Minibinder mutations against a DUF7296 family protein

The target is a DUF7296 family protein from Bacillota, or possibly one domain of it.

Target sequence: MDRTINTKFFTFRQNNSGGYFIINDYVARFVIIEARDANEAISKAIKITKNYSQSCPCCGKRWNLRVNDNDGTDEPMVFNTKIKEKEHKSDFGCETIIYYYNGQKEKLWYKSGN

Starting binder sequence: LEELLRRIGSPESIDRFYRGLERMRAFLRREYFNRPDLSEEEKRNIRRRIRNYQKDIQETEEYLYKNFGYLPPQ

The two are predicted to dock like this:
């Protein structure tokens, strides 16, 4: 019965509060969490972002951690779109971090466009 | 906003538009913190304008990503 764990990916976008993004080994513009449901994804997102939540009173919260089960996707997405081009390094640094259900973490860099 | 971005068309011009949005938000942020004479109503209006720019900034980022495959750097 539970030999297969069904998971979805939940994407959390960082608001550029104060005119910047916090980008490091733990958070980036996007944090994508593989979880069994939205409540589990939110719980993990709270833990991951709690030390990186500095916010400007004029700009609002850095993290909006509201998702529901319908927001889950079968693969990681940015702006509700498949990740179009991945690189392990770029001139612009890490843009997305994926936290897989098994505890593995993947950092994604996107190329500068035109 | 999306219709306007289609009219602008080129990613270089859209990037300039994006930078303009960022400059306006930065200006409003400076006004919010550097004007000691602001009433609570004025502060609320500045916050509302900042959030409107943040919405436009996000929509512009989304358009660039979906149509040209990149996120503008900060």
């Amino acid at each position: 019965m539970d030999r297969t764990i069904n998971t979805k990916f939940f994407t959390f976008r960082q608001n550029n509060s104060g005119g910047y993004f916090i980008i490091n080994d733990y958070v980036a513009r996007f944090v994508i969490i593989e979880a069994r449901d939205a409540n589990e994804a939110i719980s993990k997102a709270i833990k991951i972002t709690k030390n990186y939540s500095q916010s400007c009173p004029c700009c609002g919260k850095r993290w909006n951690l509201r998702v529901n089960d319908n927001d889950g996707t079968d693969e990681p997405m940015v702006f509700n779109t498949k990740i179009k081009e991945k690189e392990h390094k770029s001139d612009f640094g890490c843009e997305t971090i994926i936290y897989y259900y098994n505890g593995q973490k993947e950092k994604l860099w996107y190329k500068s466009g035109n | 906003l999306e219709e306007l971005l289609r009219r602008i068309g080129s990613p270089e011009s859209i990037d300039r538009f994006y930078r303009g949005l960022e400059r306006m938000r930065a200006f409003l942020r400076r006004e919010y913190f550097n004007r000691p004479d602001l009433s609570e109503e004025e502060k609320r209006n500045i916050r509302r304008r900042i959030r409107n720019y943040q919405k436009d900034i996000q929509e512009t980022e989304e358009y660039l990503y979906k149509n040209f495959g990149y996120l503008p750097p900060q």

All structures and binding outcomes here are predictions, with no affinity measurements behind them.

1. The binder mutant Arg29Ile, Glu61Asp, Leu71Phe ranks worse than the starting design. On helix 2, Ile29 keeps target Cys58 but trades Gly18 and Cys56 for Cys59. On helix 3, Asp61 keeps the salt bridge to target Arg13 and adds one to target Arg29, while Phe71 in the C-terminal loop gains target Glu95. These contacts do not single out a cause.

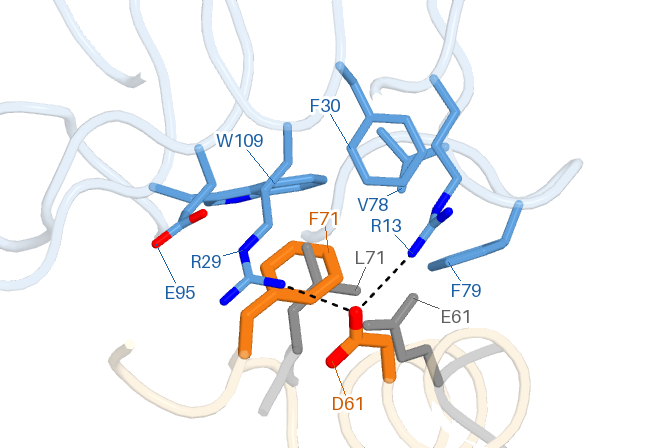
Leu71Phe and Glu61Asp near target Arg13, Arg29, Phe30 and Phe79, with old side chains gray, new ones orange and target residues blue. Throughout, dashed lines are the polar contacts of just the one model drawn; the text follows the consensus of the predictions, so the two can differ.

2. With Tyr32Phe, Leu71Phe and Gln74Lys, computed binding goes down. Phe32 on helix 2 still touches target Cys58, and Phe71 adds target Glu95 and Tyr110. The terminal Lys74 loses glutamine's hydrogen bond to target Asn16 and its contact with Phe21, and binder Pro72 loses its backbone bond to target Arg29. A loosened tail may be the cost.

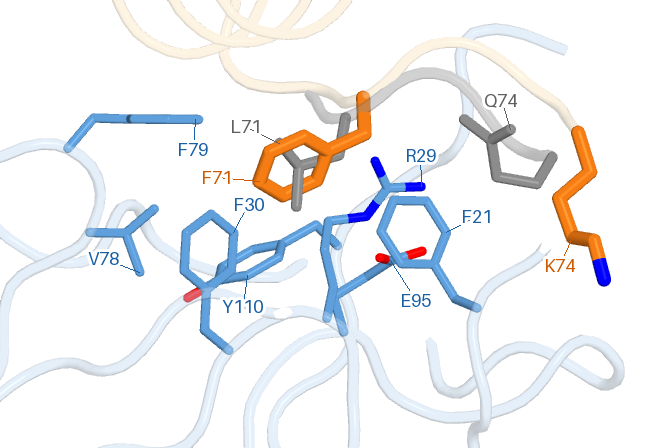
Leu71Phe and Gln74Lys with target Phe21, Arg29, Phe30 and Tyr110.

3. Arg51His, Tyr65Arg and Pro72Leu together rank far worse than the start. The mutant cannot be placed reliably, so its contacts are unknown. Tyr65 on helix 3 normally lies against target Val78, Phe79, Thr81 and Tyr110. A charge there could be disruptive, as could losing the loop's rigid proline.

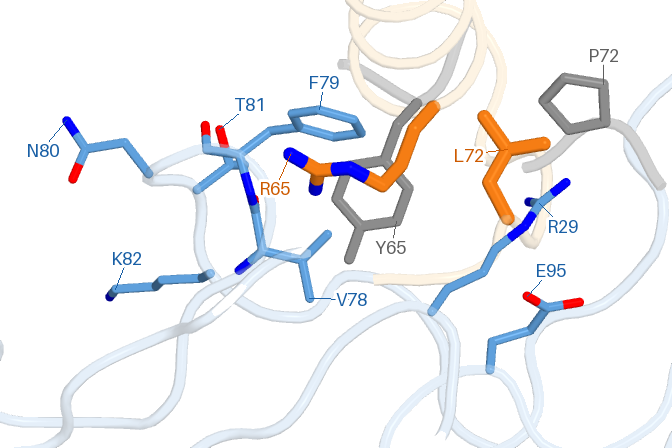
Tyr65Arg and Pro72Leu, overlaid on the earlier pose, near target Arg29, Val78, Phe79 and Thr81.

4. Arg25Met alone leaves computed binding about level, and the starting design remains the current lead. This helix 2 position gives up its hydrogen bonds to target Asn16 without finding a stable replacement, while binder Gln54 gains one to target Asn15. The arginine's bonds appear dispensable.

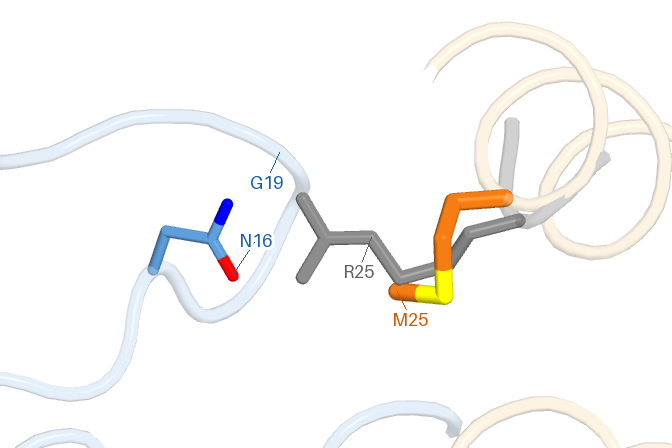
Arg25Met beside target Asn16 and Gly19.

5. The mutant combining Arg25Met, Arg47Lys and Leu71Phe outperforms the start in silico and becomes the current lead, carrying all three forward. Met25 now touches target Cys59, and Lys47 on helix 3 keeps arginine's contact with target Cys58. Phe71 retains target Arg29, Phe30 and Phe79 and extends to Val78, Glu95 and Tyr110. Binder Gln54 also gains hydrogen bonds to target Asn15 and Asn16. Fuller packing may help, but this mutant cannot apportion the credit.

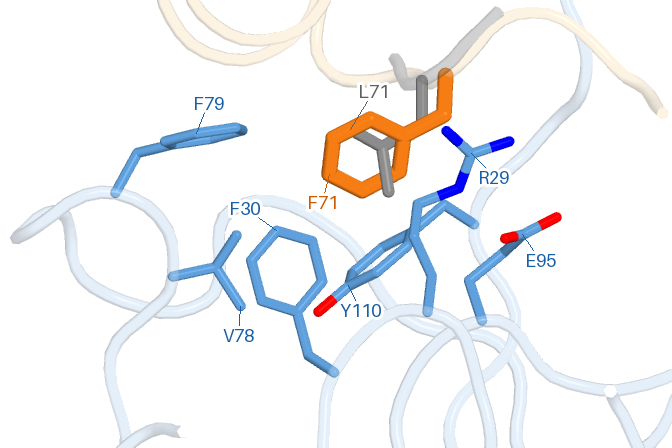
Leu71Phe among target Arg29, Phe30, Val78, Phe79, Glu95 and Tyr110.

6. The reversion Phe71Leu ranks worse than the current lead. Leucine loses target Arg29 and Val78, and binder Met25 and Gln54 stop packing against target Cys59. This isolates a benefit of Phe71, whose broad ring probably fills the aromatic patch better, although it does not rescue mutants 1 and 2.

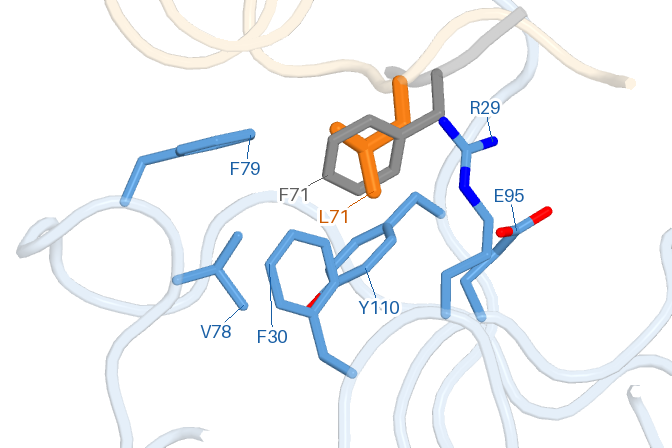
Phe71Leu facing target Arg29, Phe30, Val78 and Phe79.

7. Glu61Asp on its own sends computed binding sharply down. The shorter acid keeps target Arg29 and Phe79 but loses the salt bridge to Arg13, and binder Met25, Arg51 and Gln54 lose their packing against target Cys59. Aspartate does reach both arginines in mutant 1, so glutamate's extra methylene may matter by letting it do so while the helices sit comfortably.

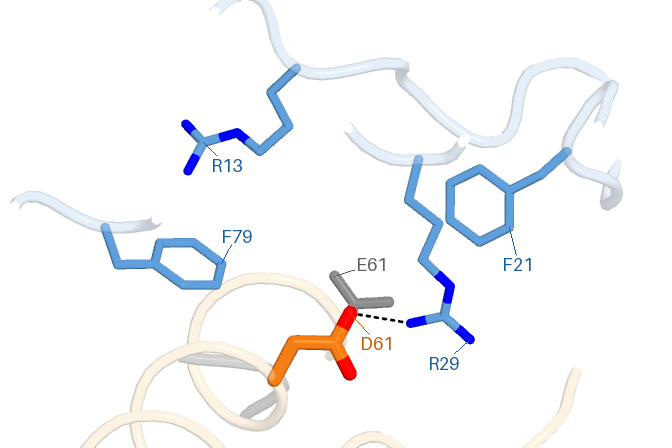
Glu61Asp with target Arg13, Phe21, Arg29 and Phe79.

8. Lys66Arg ranks about the same as the current lead and is not kept. Arg66, late in helix 3, preserves the backbone hydrogen bond to target Lys84 and adds bonds to target Thr81 and the Phe79 backbone. These may only repay the cost of displacing water.

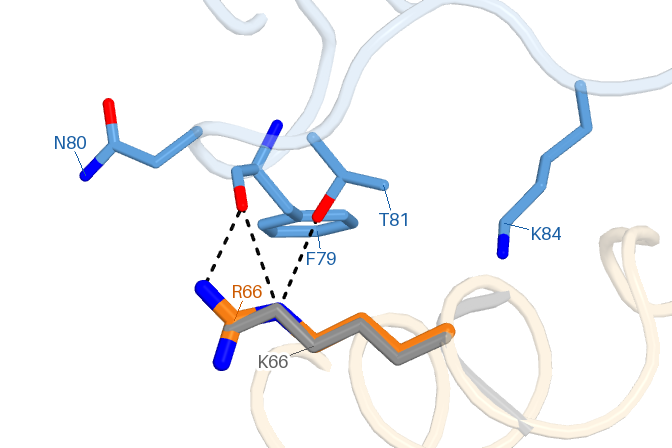
Lys66Arg near target Phe79, Thr81 and Lys84.

9. Met25Asn, Gln54Met and Pro73Ser make the design far less likely to bind, by the model. Met54 on helix 3 touches target Asn15, Asn16 and Cys59 but lacks glutamine's hydrogen bonds to them. Asn25 and the loop's Ser73 merely graze the target. The binder shifts, and its Arg29 leaves target Gly18, Cys58 and Cys59. Losing the Gln54 amide is a plausible cause, though not isolated here.

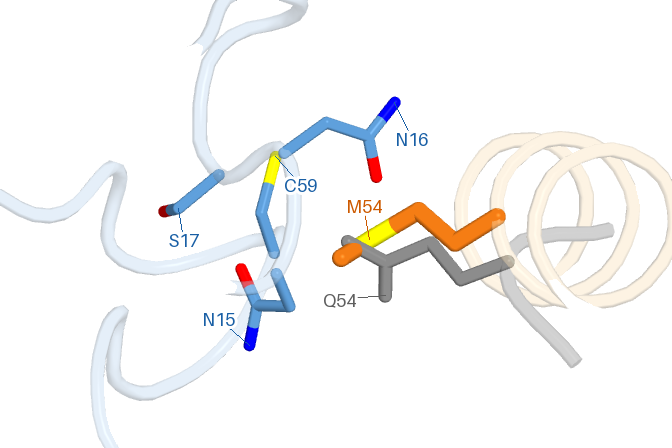
Gln54Met beside target Asn15, Asn16 and Cys59.

10. Arg51Leu, Glu61Asp and Tyr70Gln underperform in silico by a wide margin. Leu51 on helix 3 only brushes target Cys59, and Gln70 in the loop loses tyrosine's contacts with target Lys111, Ser112 and Gly113. Asp61 keeps both salt bridges, yet binder Met25 and Gln54 again lose packing against target Cys59. Since Glu61Asp is damaging alone, the cost of the other mutations is unclear.

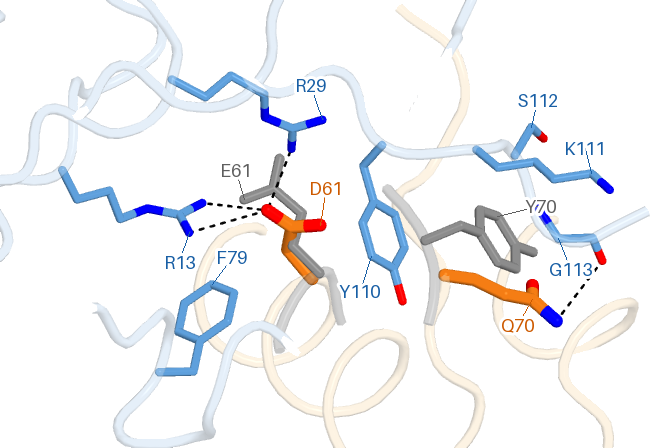
Glu61Asp and Tyr70Gln with target Arg13, Arg29, Lys111, Ser112 and Gly113.

11. Combining Phe33Tyr, Glu61Asp and Phe71Leu gives a mutant that ranks far worse. Tyr33 on helix 2 keeps target Cys56 and Cys58, but Asp61 loses target Arg13 and Leu71 retains only target Arg29. The result agrees with mutants 6 and 7 and says little about the added hydroxyl.

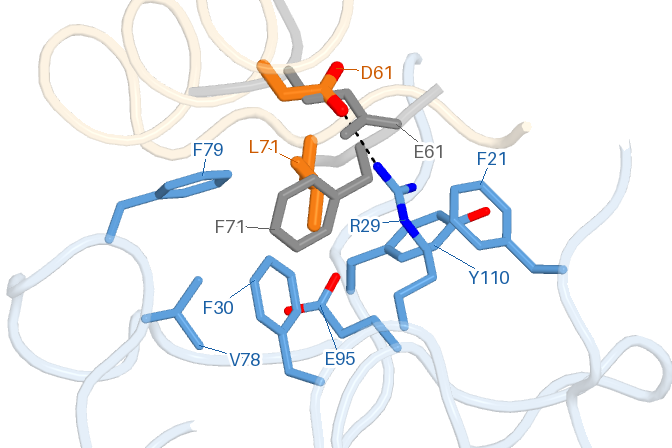
Phe71Leu and Glu61Asp near target Arg29, Phe30, Phe79 and Tyr110.

12. With Gln54Lys alone, computed binding goes down steeply. Lysine still bonds to the backbone of target Cys59 but loses the hydrogen bonds to Asn15 and Asn16. Glutamine both donates and accepts hydrogen bonds, a pairing that neither lysine nor methionine offers and that this polar site seems to need.

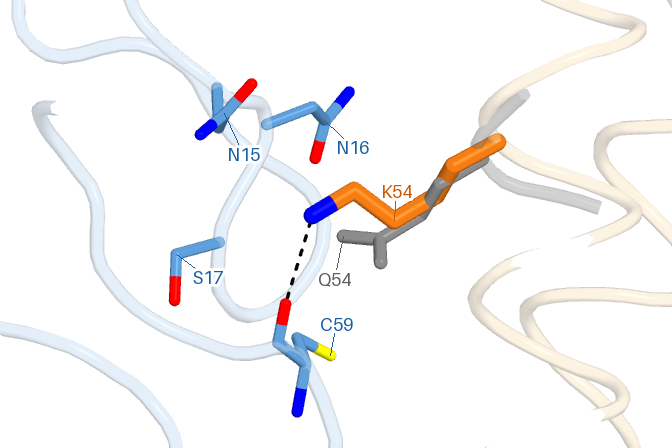
Gln54Lys with target Asn15, Asn16, Ser17 and Cys59.

13. The mutant Asp15Arg, Gln54Lys, Glu62Asp is far less likely to bind, by the model. In the current lead, Asp15 on helix 2 skims target Asn114 and Glu62 on helix 3 rests against target Phe79. No dependable arrangement emerges for the mutant, so contacts cannot be compared, but Gln54Lys could account for much of the drop.

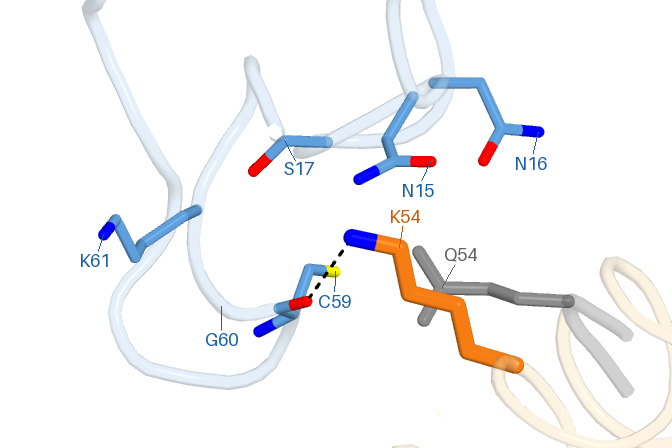
Gln54Lys near target Asn15, Asn16, Cys59 and Gly60.

14. Arg51His performs on a par with the current lead in silico and is not adopted. Histidine gives up arginine's contact with target Cys59, while binder Met25 picks up target Asn16. Position 51 therefore looks peripheral.

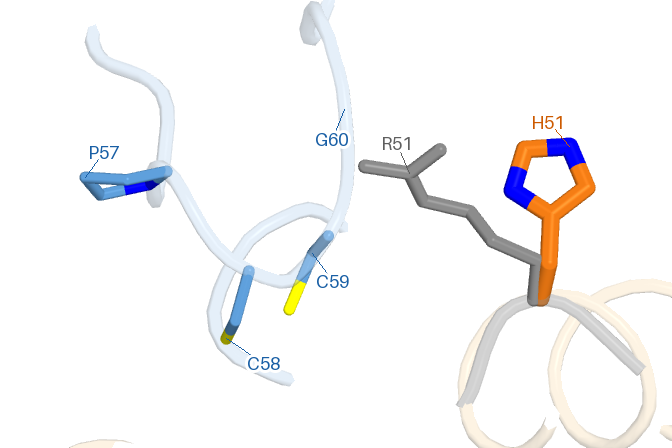
Arg51His beside target Pro57, Cys58, Cys59 and Gly60.

15. Glu12Asn, Phe33Met and Lys66Phe together rank far worse. Position 12 on helix 2 hardly meets the target in either form. Met33 loses the ring's packing against target Cys56 and Cys58, and Phe66 loses the backbone bond to target Lys84, only grazing Thr81. Either loss could contribute.

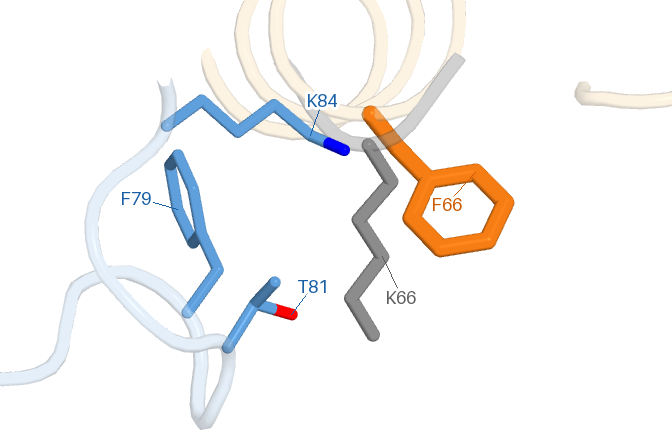
Lys66Phe with target Phe79, Thr81 and Lys84.

16. Binder Arg29Ile alone ranks better than the current lead and is kept. Isoleucine touches the same target residues as arginine, Gly18, Cys58 and Cys59, while binder Met25 adds target Asn16. The contacts explain little, but a compact hydrophobic side chain may suit these cysteines better than a flexible, charged one. In mutant 1, Glu61Asp may mask this benefit.

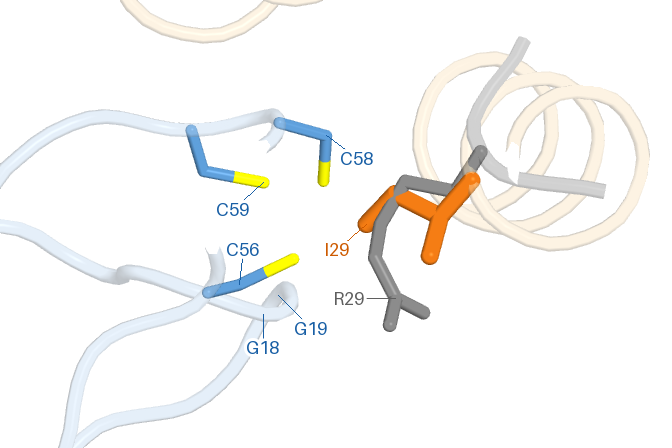
Binder Arg29Ile near target Gly18, Cys56, Cys58 and Cys59.

Mutant 16 is the best design overall. It carries Arg25Met, Arg29Ile, Arg47Lys and Leu71Phe, ranks far better than the start, and has a confidently predicted interface.

Final binder sequence: LEELLRRIGSPESIDRFYRGLERMMAFLIREYFNRPDLSEEEKRNIKRRIRNYQKDIQETEEYLYKNFGYFPPQ

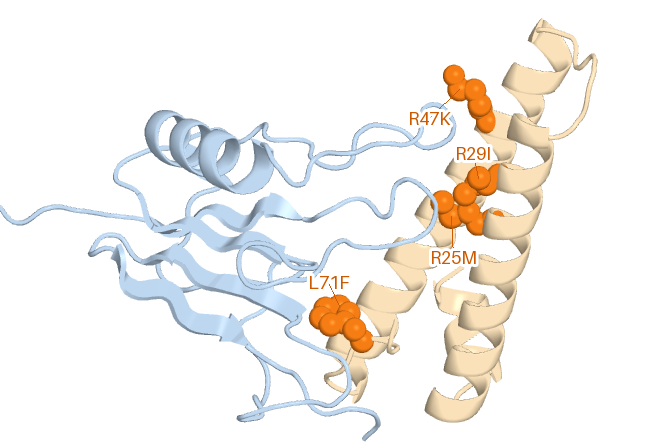
The final complex, with the target pale blue, the binder pale orange and side chains that differ from the start as orange spheres.

The predictions favor a binder that covers two largely nonpolar patches and makes precise polar contacts alongside them. At the target's Cys56 to Cys59 loop, they prefer isoleucine to arginine at binder position 29, with Met25, Tyr32, Phe33 and Ile50 packing nearby. Around target Phe30, Phe79 and Tyr110, they prefer phenylalanine to leucine at binder position 71. Binder Phe33, Tyr65, Tyr70 and Gln74 seem worth keeping, although they are changed only in combinations.

The clearest predicted requirements are binder Gln54, whose amide links target Asn15, Asn16 and the Cys59 backbone, and binder Glu61, which spans target Arg13 and Arg29. The predictions argue against lysine at 54, probably methionine there too, and aspartate at 61 despite its identical charge. They are largely indifferent to the single mutations Arg25Met, Arg51His and Lys66Arg, so the position of a contact appears to matter more than simply adding one.